Q: The target is a secondary thiamine-phosphate synthase enzyme, or possibly one domain of it, with this sequence: MPVFTRTLSLESKGYSNMINITDQVEQVLASGGINEGIATIFVPGSTASITTIEFEPGLQQDLPRALERLAPSDASYEHDLKWGDGNGMSHIRAAVMGPGIVVPFKDKSLLLGTWQQIVLVDFDMRPRRREVIVQVLGF

The binder is an antibody Fv, and its starting heavy and light chains are: VH: QVQLVQSGAEVKKPGASVKVSCKAFGYTFTSYWMHWVRQAPGQGLEWVGWIDPSSGATRYAQKFQGRVTMTRDTSISTAYMELSRLRSDDTAVYYCARMPGEHTVNYEVYWGQGTMVTVSS VL: DIQMTQSPSSVSASVGDRVTIACQASQSIWSLLNWYQQRPGKAPQLLIYKARRLQSGVPSRFSGSGSGTDFTLTINSLQPEDFATYYCQQIYSRIYTFGGGTKLEIK

Predicted starting complex, target first:
């Protein structure tokens, strides 16, 4: 079974910054020799996530607001009390949303809905560089 | 085979209304939005709006807001577009079309044959 | 509504030529842009979706590029059947806006 791996390098603003990486994942598919299969999209790290969303201004505000209700930035976290780094909420948000997804493709095209975009969400409390692994398996 | 069959040509006077029908064949009518697109003679394509046949929800281009009403009858897999207060510049071929929507992964577009609507005094 | 501006409005070319058609959106639509071909007296046909993906059955001489606000349709080695009108269409906002069209005529 053919497989290849590419890494995307992204600059994140932190603070639940959402980055639409759909086109970059499509370009990874275009660069390889596999026409049909699955693409695994994964962010190494415990303070960022990969998901799908409709990437439009309303939902870009709604998602951070929902995350604030789920894992508030002003709550006390046992992680922060032990390690003192102030990012306990970032770990919780990342754990709940998940670090990666699998998207099937055919004819080198992701089988996404019309308004379904792949996003990196970075929960860190500062700007940083993130790497996203795209691993493609198929024929 | 997906097929969209529209009602026949209409001749109307300014100020009247027209209602064009589009009957769908070969797919589950309620699973896809139905779009309406018009084209005046010698002019470009102009998107009028869409209807979601499952809910009856609609979205119209701003230019047509207040003059267009899109409806459907799911029992006969038929969509309708009604345009009121007709003007001579509403003279156009009106197409229904099935275009990719939220739940489709295939980028297939199907057009009706078009309905000529002529508005003249 | 998002405005779509096509240029040029018409172009004359010979068989075998390379033709480039531009489309500009009034705000970012990412890659949610389609290209259509319409031959005289016919309904439009989808050529390209997601800015660069060829629809099934479309010849490889057609290609699309761009993202954000600026998009290009290119036809390499123009054929007689390619003389038609071409439209871009954005679908980012669930308002399916067409560009004004580009008429491709034989020189």

Where on the target does it sit?

A: The site is mostly loops, namely E54 to E56 and D107 to W115, together with the helix residues D23, E26 and P57 and the strand residues N20 and Q117. Target residues have no prefix, while the binder's take H: or L: and are numbered sequentially along each chain. All structures and outcomes here are computed predictions, not measurements, and real binding may differ.

Q: What happens with G to D at position H:101, in CDR-H3? The glycine makes a backbone hydrogen bond to T114.

A: The mutation is predicted to be deleterious, so the starting design remains the running best. The variant cannot be placed on the target with confidence, which leaves no contacts to interpret. One possibility is that a charged side chain fits poorly where the backbone comes so close to the target.

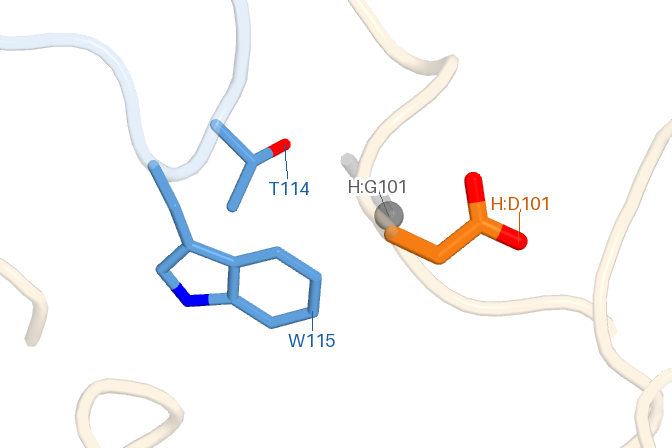
G to D at position H:101, with the old residue in gray, the new side chain in orange and target residues T114 and W115 in blue. In every panel, a dashed line is a polar contact in that particular model; the text goes by what most predictions agree on, which may be fewer bonds.

Q: In CDR-L1, L:S31 hydrogen bonds to D23. How does S to N at position L:31 compare?

A: This variant is predicted to bind more weakly, and serine stays. Its position on the target is uncertain, so the contacts offer no explanation. Asparagine can also donate a hydrogen bond, but it may be too long for this spot.

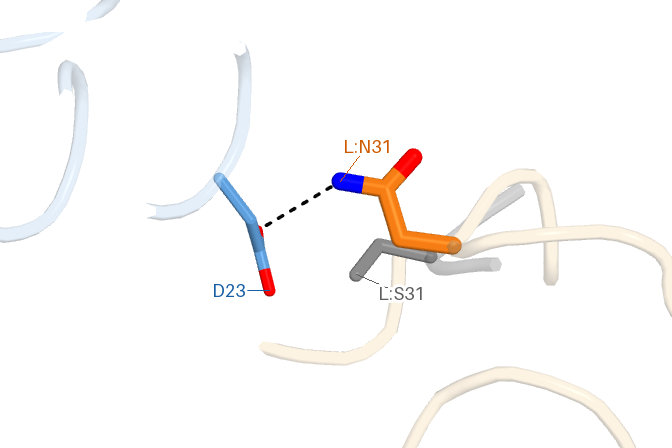
S to N at position L:31, shown with target residue D23.

Q: L:S93, in CDR-L3, has no consistent contact with the target. What about S to Q at position L:93?

A: It is predicted to improve binding greatly, and the variant becomes the running best. The glutamine rests against E56 and P57, while elsewhere H:E102 loses its contact with W115. The longer side chain probably reaches a surface that serine is too short to use.

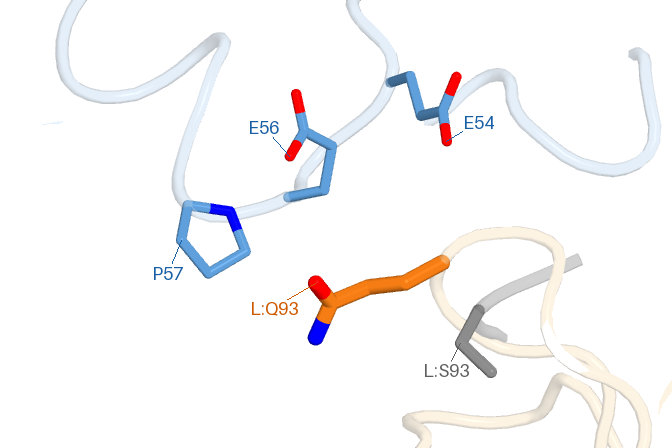
S to Q at position L:93, shown with target residues E54, E56 and P57.

Q: With L:Q93 in place, what does Y to F at position L:96 do? This CDR-L3 tyrosine lies against W115.

A: The mutation is expected to help, and it joins L:Q93 in the running best. Phenylalanine keeps the contact with W115, and H:T104 gains a backbone hydrogen bond to T114. Since only the hydroxyl is removed, a plain nonpolar ring seems to suit this place, perhaps letting the nearby loops settle closer.

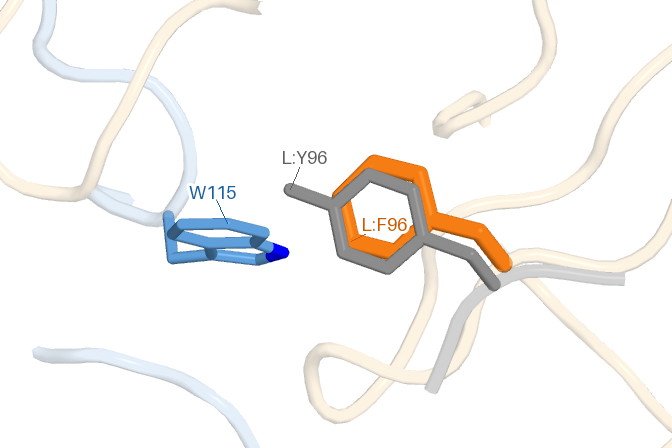
Y to F at position L:96, shown with target residue W115.

Q: In that running best, L:Q93 contacts P57. What follows from Q to G at position L:93?

A: Glycine is predicted to impair binding, so glutamine is retained. The P57 contact disappears, and the glycine only grazes E54 and W115. Together with the serine comparison, this suggests that side chain reach matters here, though glycine may also loosen the loop.

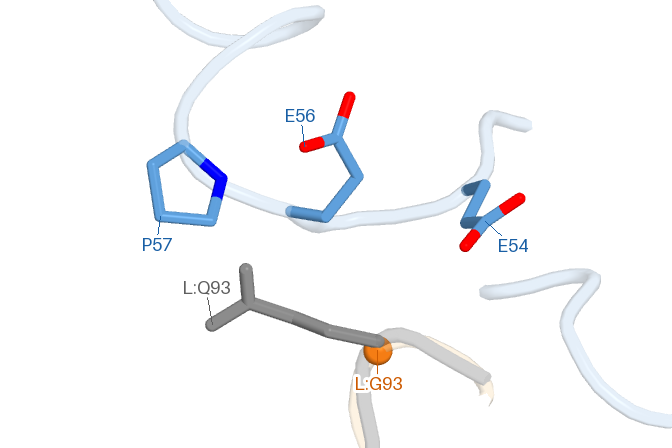
Q to G at position L:93, shown with target residues E54, E56 and P57.

Q: How does G to D at position H:101 fare alongside L:Q93 and L:F96? The glycine still has its backbone hydrogen bond to T114.

A: Here it is predicted to be severely damaging, and the running best keeps glycine. The aspartate makes the same backbone bond, so the contacts do not explain the drop. The cost may come from partly burying a charge, or from straining a loop shape that glycine adopts easily.

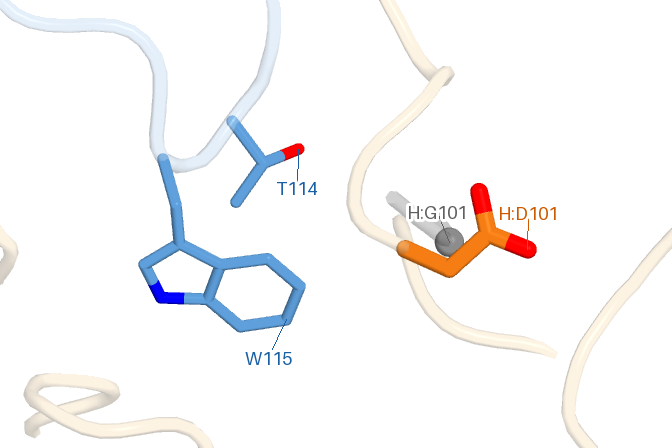
G to D at position H:101, shown with target residues T114 and W115.

Q: L:W30, in CDR-L1, lies against N20 and F55. What is the prediction for W to Y at position L:30?

A: It is predicted to be about neutral and is not carried forward. Tyrosine touches the same target residues, while L:K50 gains a hydrogen bond to the G113 backbone and a contact with T114. In this background, the smaller aromatic ring appears able to do much the same job.

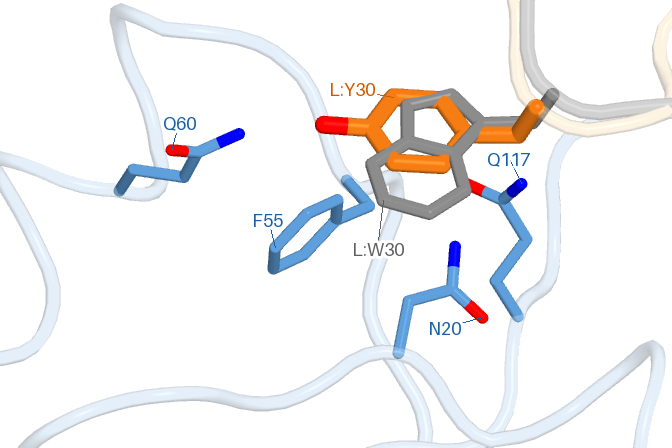
W to Y at position L:30, shown with target residues N20, F55, Q60 and Q117.

Q: And S to K at position L:31, replacing the serine that hydrogen bonds to D23?

A: That variant is predicted to bind far more weakly than the running best and is set aside. Lysine does lie against D23 and form a salt bridge with it, but L:R52 loses its own bridge to that residue. L:W30 also shifts from N20 and F55 onto T22, D23 and Q117. The long side chain seems to gain its charge pair by displacing its neighbors.

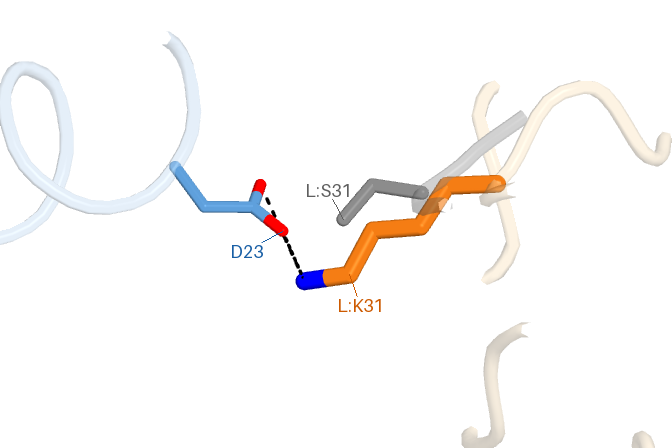
S to K at position L:31, shown with target residue D23.

Q: In the model of the running best, H:E102 of CDR-H3 touches W115 and sits near E54. What comes of E to R at position H:102?

A: Arginine is predicted to be beneficial, so the running best now carries H:R102, L:Q93 and L:F96. It still touches W115, and its backbone hydrogen bonds to the backbone of T114. Removing a negative charge near E54 probably relieves repulsion, although no salt bridge appears between the new arginine and E54.

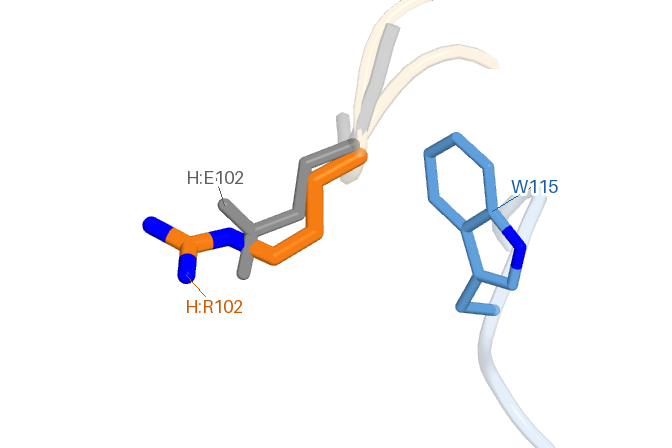
E to R at position H:102, shown with target residue W115.

Q: Further along CDR-H3, H:V105 lightly brushes L111, L112 and G113 of the target. What about V to P at position H:105?

A: Proline is expected to hurt badly, and valine stays. No reliable bound arrangement emerges for this variant. Proline restricts the backbone and lacks an amide hydrogen, so it may distort the loop that meets T114.

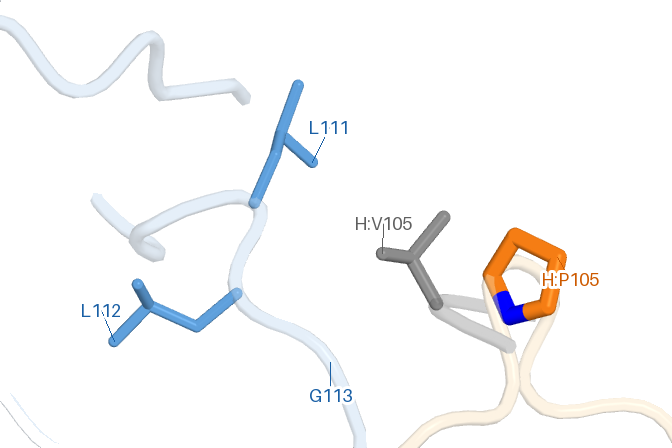
V to P at position H:105, overlaid on the earlier design's pose, with target residues L111, L112 and G113.

Q: Starting from that same lightly touching valine, what does V to F at position H:105 give?

A: A variant predicted to bind more weakly, which leaves the running best unchanged. The ring settles against L111 of the target, but H:R102 and H:T104 lose their backbone hydrogen bonds to T114. The added bulk likely pulls the loop out of register, costing more than the nonpolar contact returns.

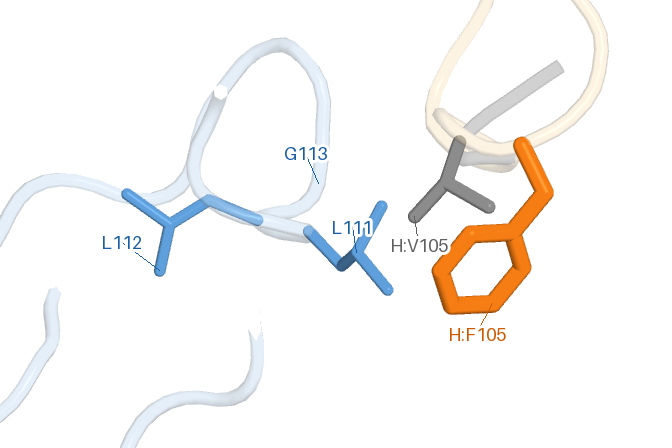
V to F at position H:105, shown with target residues L111, L112 and G113.

Q: L:S31 still hydrogen bonds to D23. How does S to R at position L:31 turn out?

A: It is predicted to be strongly deleterious and is not kept. Arginine presses against D23 and forms salt bridges with D23 and E26. However, L:W30 leaves F55 for T22 and D23, H:T104 loses a backbone hydrogen bond to T114, and L:I91 no longer packs against W115. Asparagine, lysine and arginine all rank below serine, which suggests that small size matters more here than complementary charge.

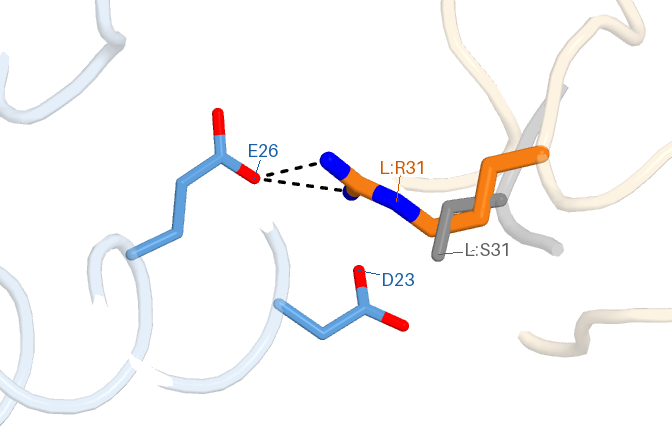
S to R at position L:31, shown with target residues D23 and E26.

Q: In CDR-H1, H:W33 rests against W115. What is the effect of W to D at position H:33?

A: The mutation is predicted to impair binding, so tryptophan remains. Aspartate finds no lasting contact with the target. H:V105 now packs against L111, but the bonds between the backbones of H:R102 and H:T104 and that of T114 are lost. The large ring probably both covers W115 and supports CDR-H3, which a short charged side chain would do poorly.

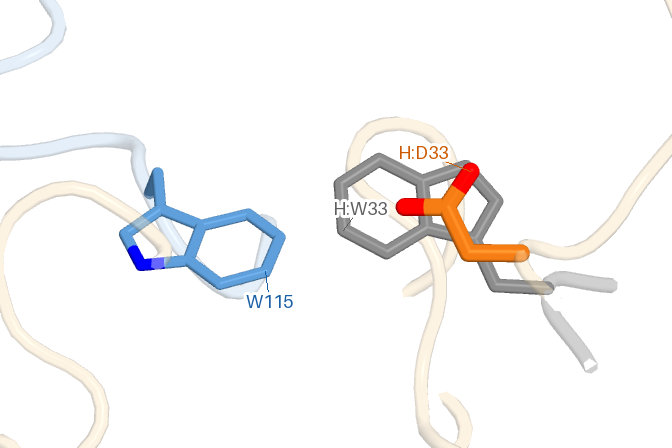
W to D at position H:33, shown with target residue W115.

Q: L:F96 also touches W115. What about F to I at position L:96?

A: Isoleucine is expected to hurt, and the running best keeps phenylalanine. The new side chain has no stable target contact, L:I91 loses its packing against W115, and H:R102 loses its backbone bond to T114. Being nonpolar is apparently not enough, and the reach and flat face of a ring seem to matter.

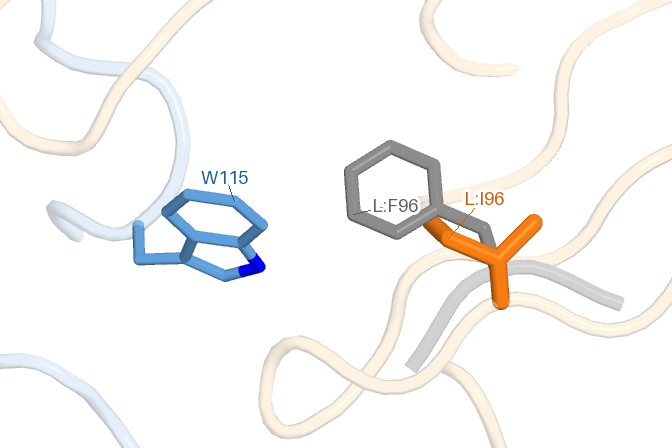
F to I at position L:96, shown with target residue W115.

Q: With H:R102 now present, how does W to Y at position L:30 compare? The tryptophan still contacts N20 and F55.

A: In this background the mutation is predicted to be damaging, so tryptophan stays. Tyrosine holds on to F55 but loses N20. It keeps both in the earlier, neutral variant, so the smaller ring may span this patch less dependably.

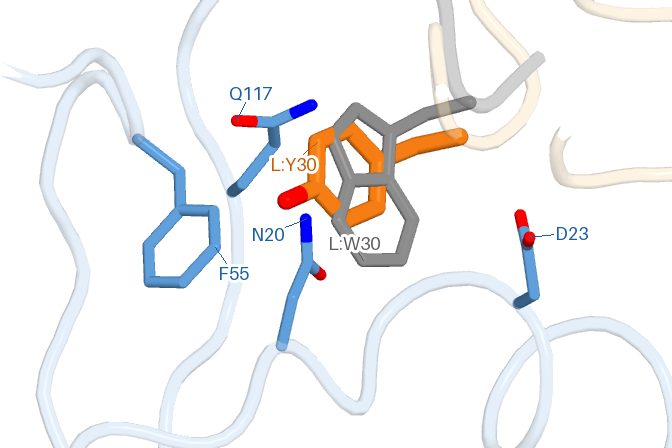
W to Y at position L:30, shown with target residues N20, D23, F55 and Q117.

Q: Which design ranks best overall?

A: The one combining S to Q at position L:93, Y to F at position L:96 and E to R at position H:102. It is predicted to bind far more tightly than the starting design, and its interface is modelled with confidence. Its sequence is: VH: QVQLVQSGAEVKKPGASVKVSCKAFGYTFTSYWMHWVRQAPGQGLEWVGWIDPSSGATRYAQKFQGRVTMTRDTSISTAYMELSRLRSDDTAVYYCARMPGRHTVNYEVYWGQGTMVTVSS VL: DIQMTQSPSSVSASVGDRVTIACQASQSIWSLLNWYQQRPGKAPQLLIYKARRLQSGVPSRFSGSGSGTDFTLTINSLQPEDFATYYCQQIYQRIFTFGGGTKLEIK

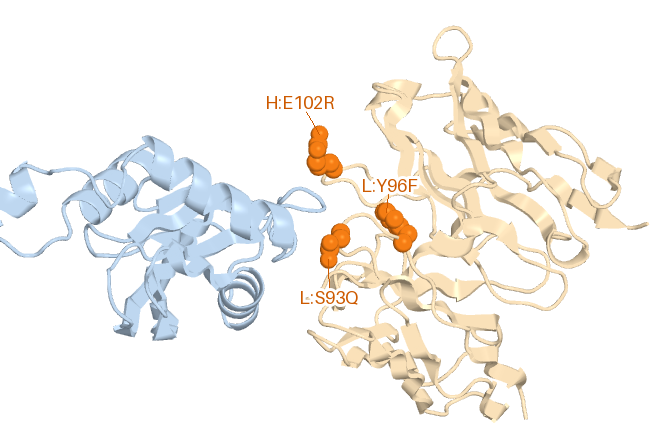
The whole final complex, with the target in pale blue, the binder in pale orange and the side chains that differ from the start as orange spheres.

Q: What does this target want from a binder?

A: The predictions favor surrounding W115, with aromatic rings at H:33 and L:96 and further packing from H:R102, L:I91 and L:R94. At L:96, phenylalanine ranks above both tyrosine and isoleucine. They also favor a CDR-H3 whose backbone hydrogen bonds to T114 through H:G101, H:R102 and H:T104, with valine retained at H:105.

On the light chain, they favor the reach of glutamine at L:93 toward E56 and P57, a tryptophan at L:30 across N20 and F55, and a small serine at L:31 beside D23. Salt bridges from L:R53 to E26 and from L:R94 to E54, and a hydrogen bond from L:Y92 to the F55 backbone, also feature in the model, though no variant tests them.

They disfavor acidic residues at H:33, H:101 and H:102, proline or a bulky ring at H:105, very short residues at L:93, and longer side chains at L:31. A new salt bridge or nonpolar contact is not expected to help here when it comes at the expense of the contacts around it.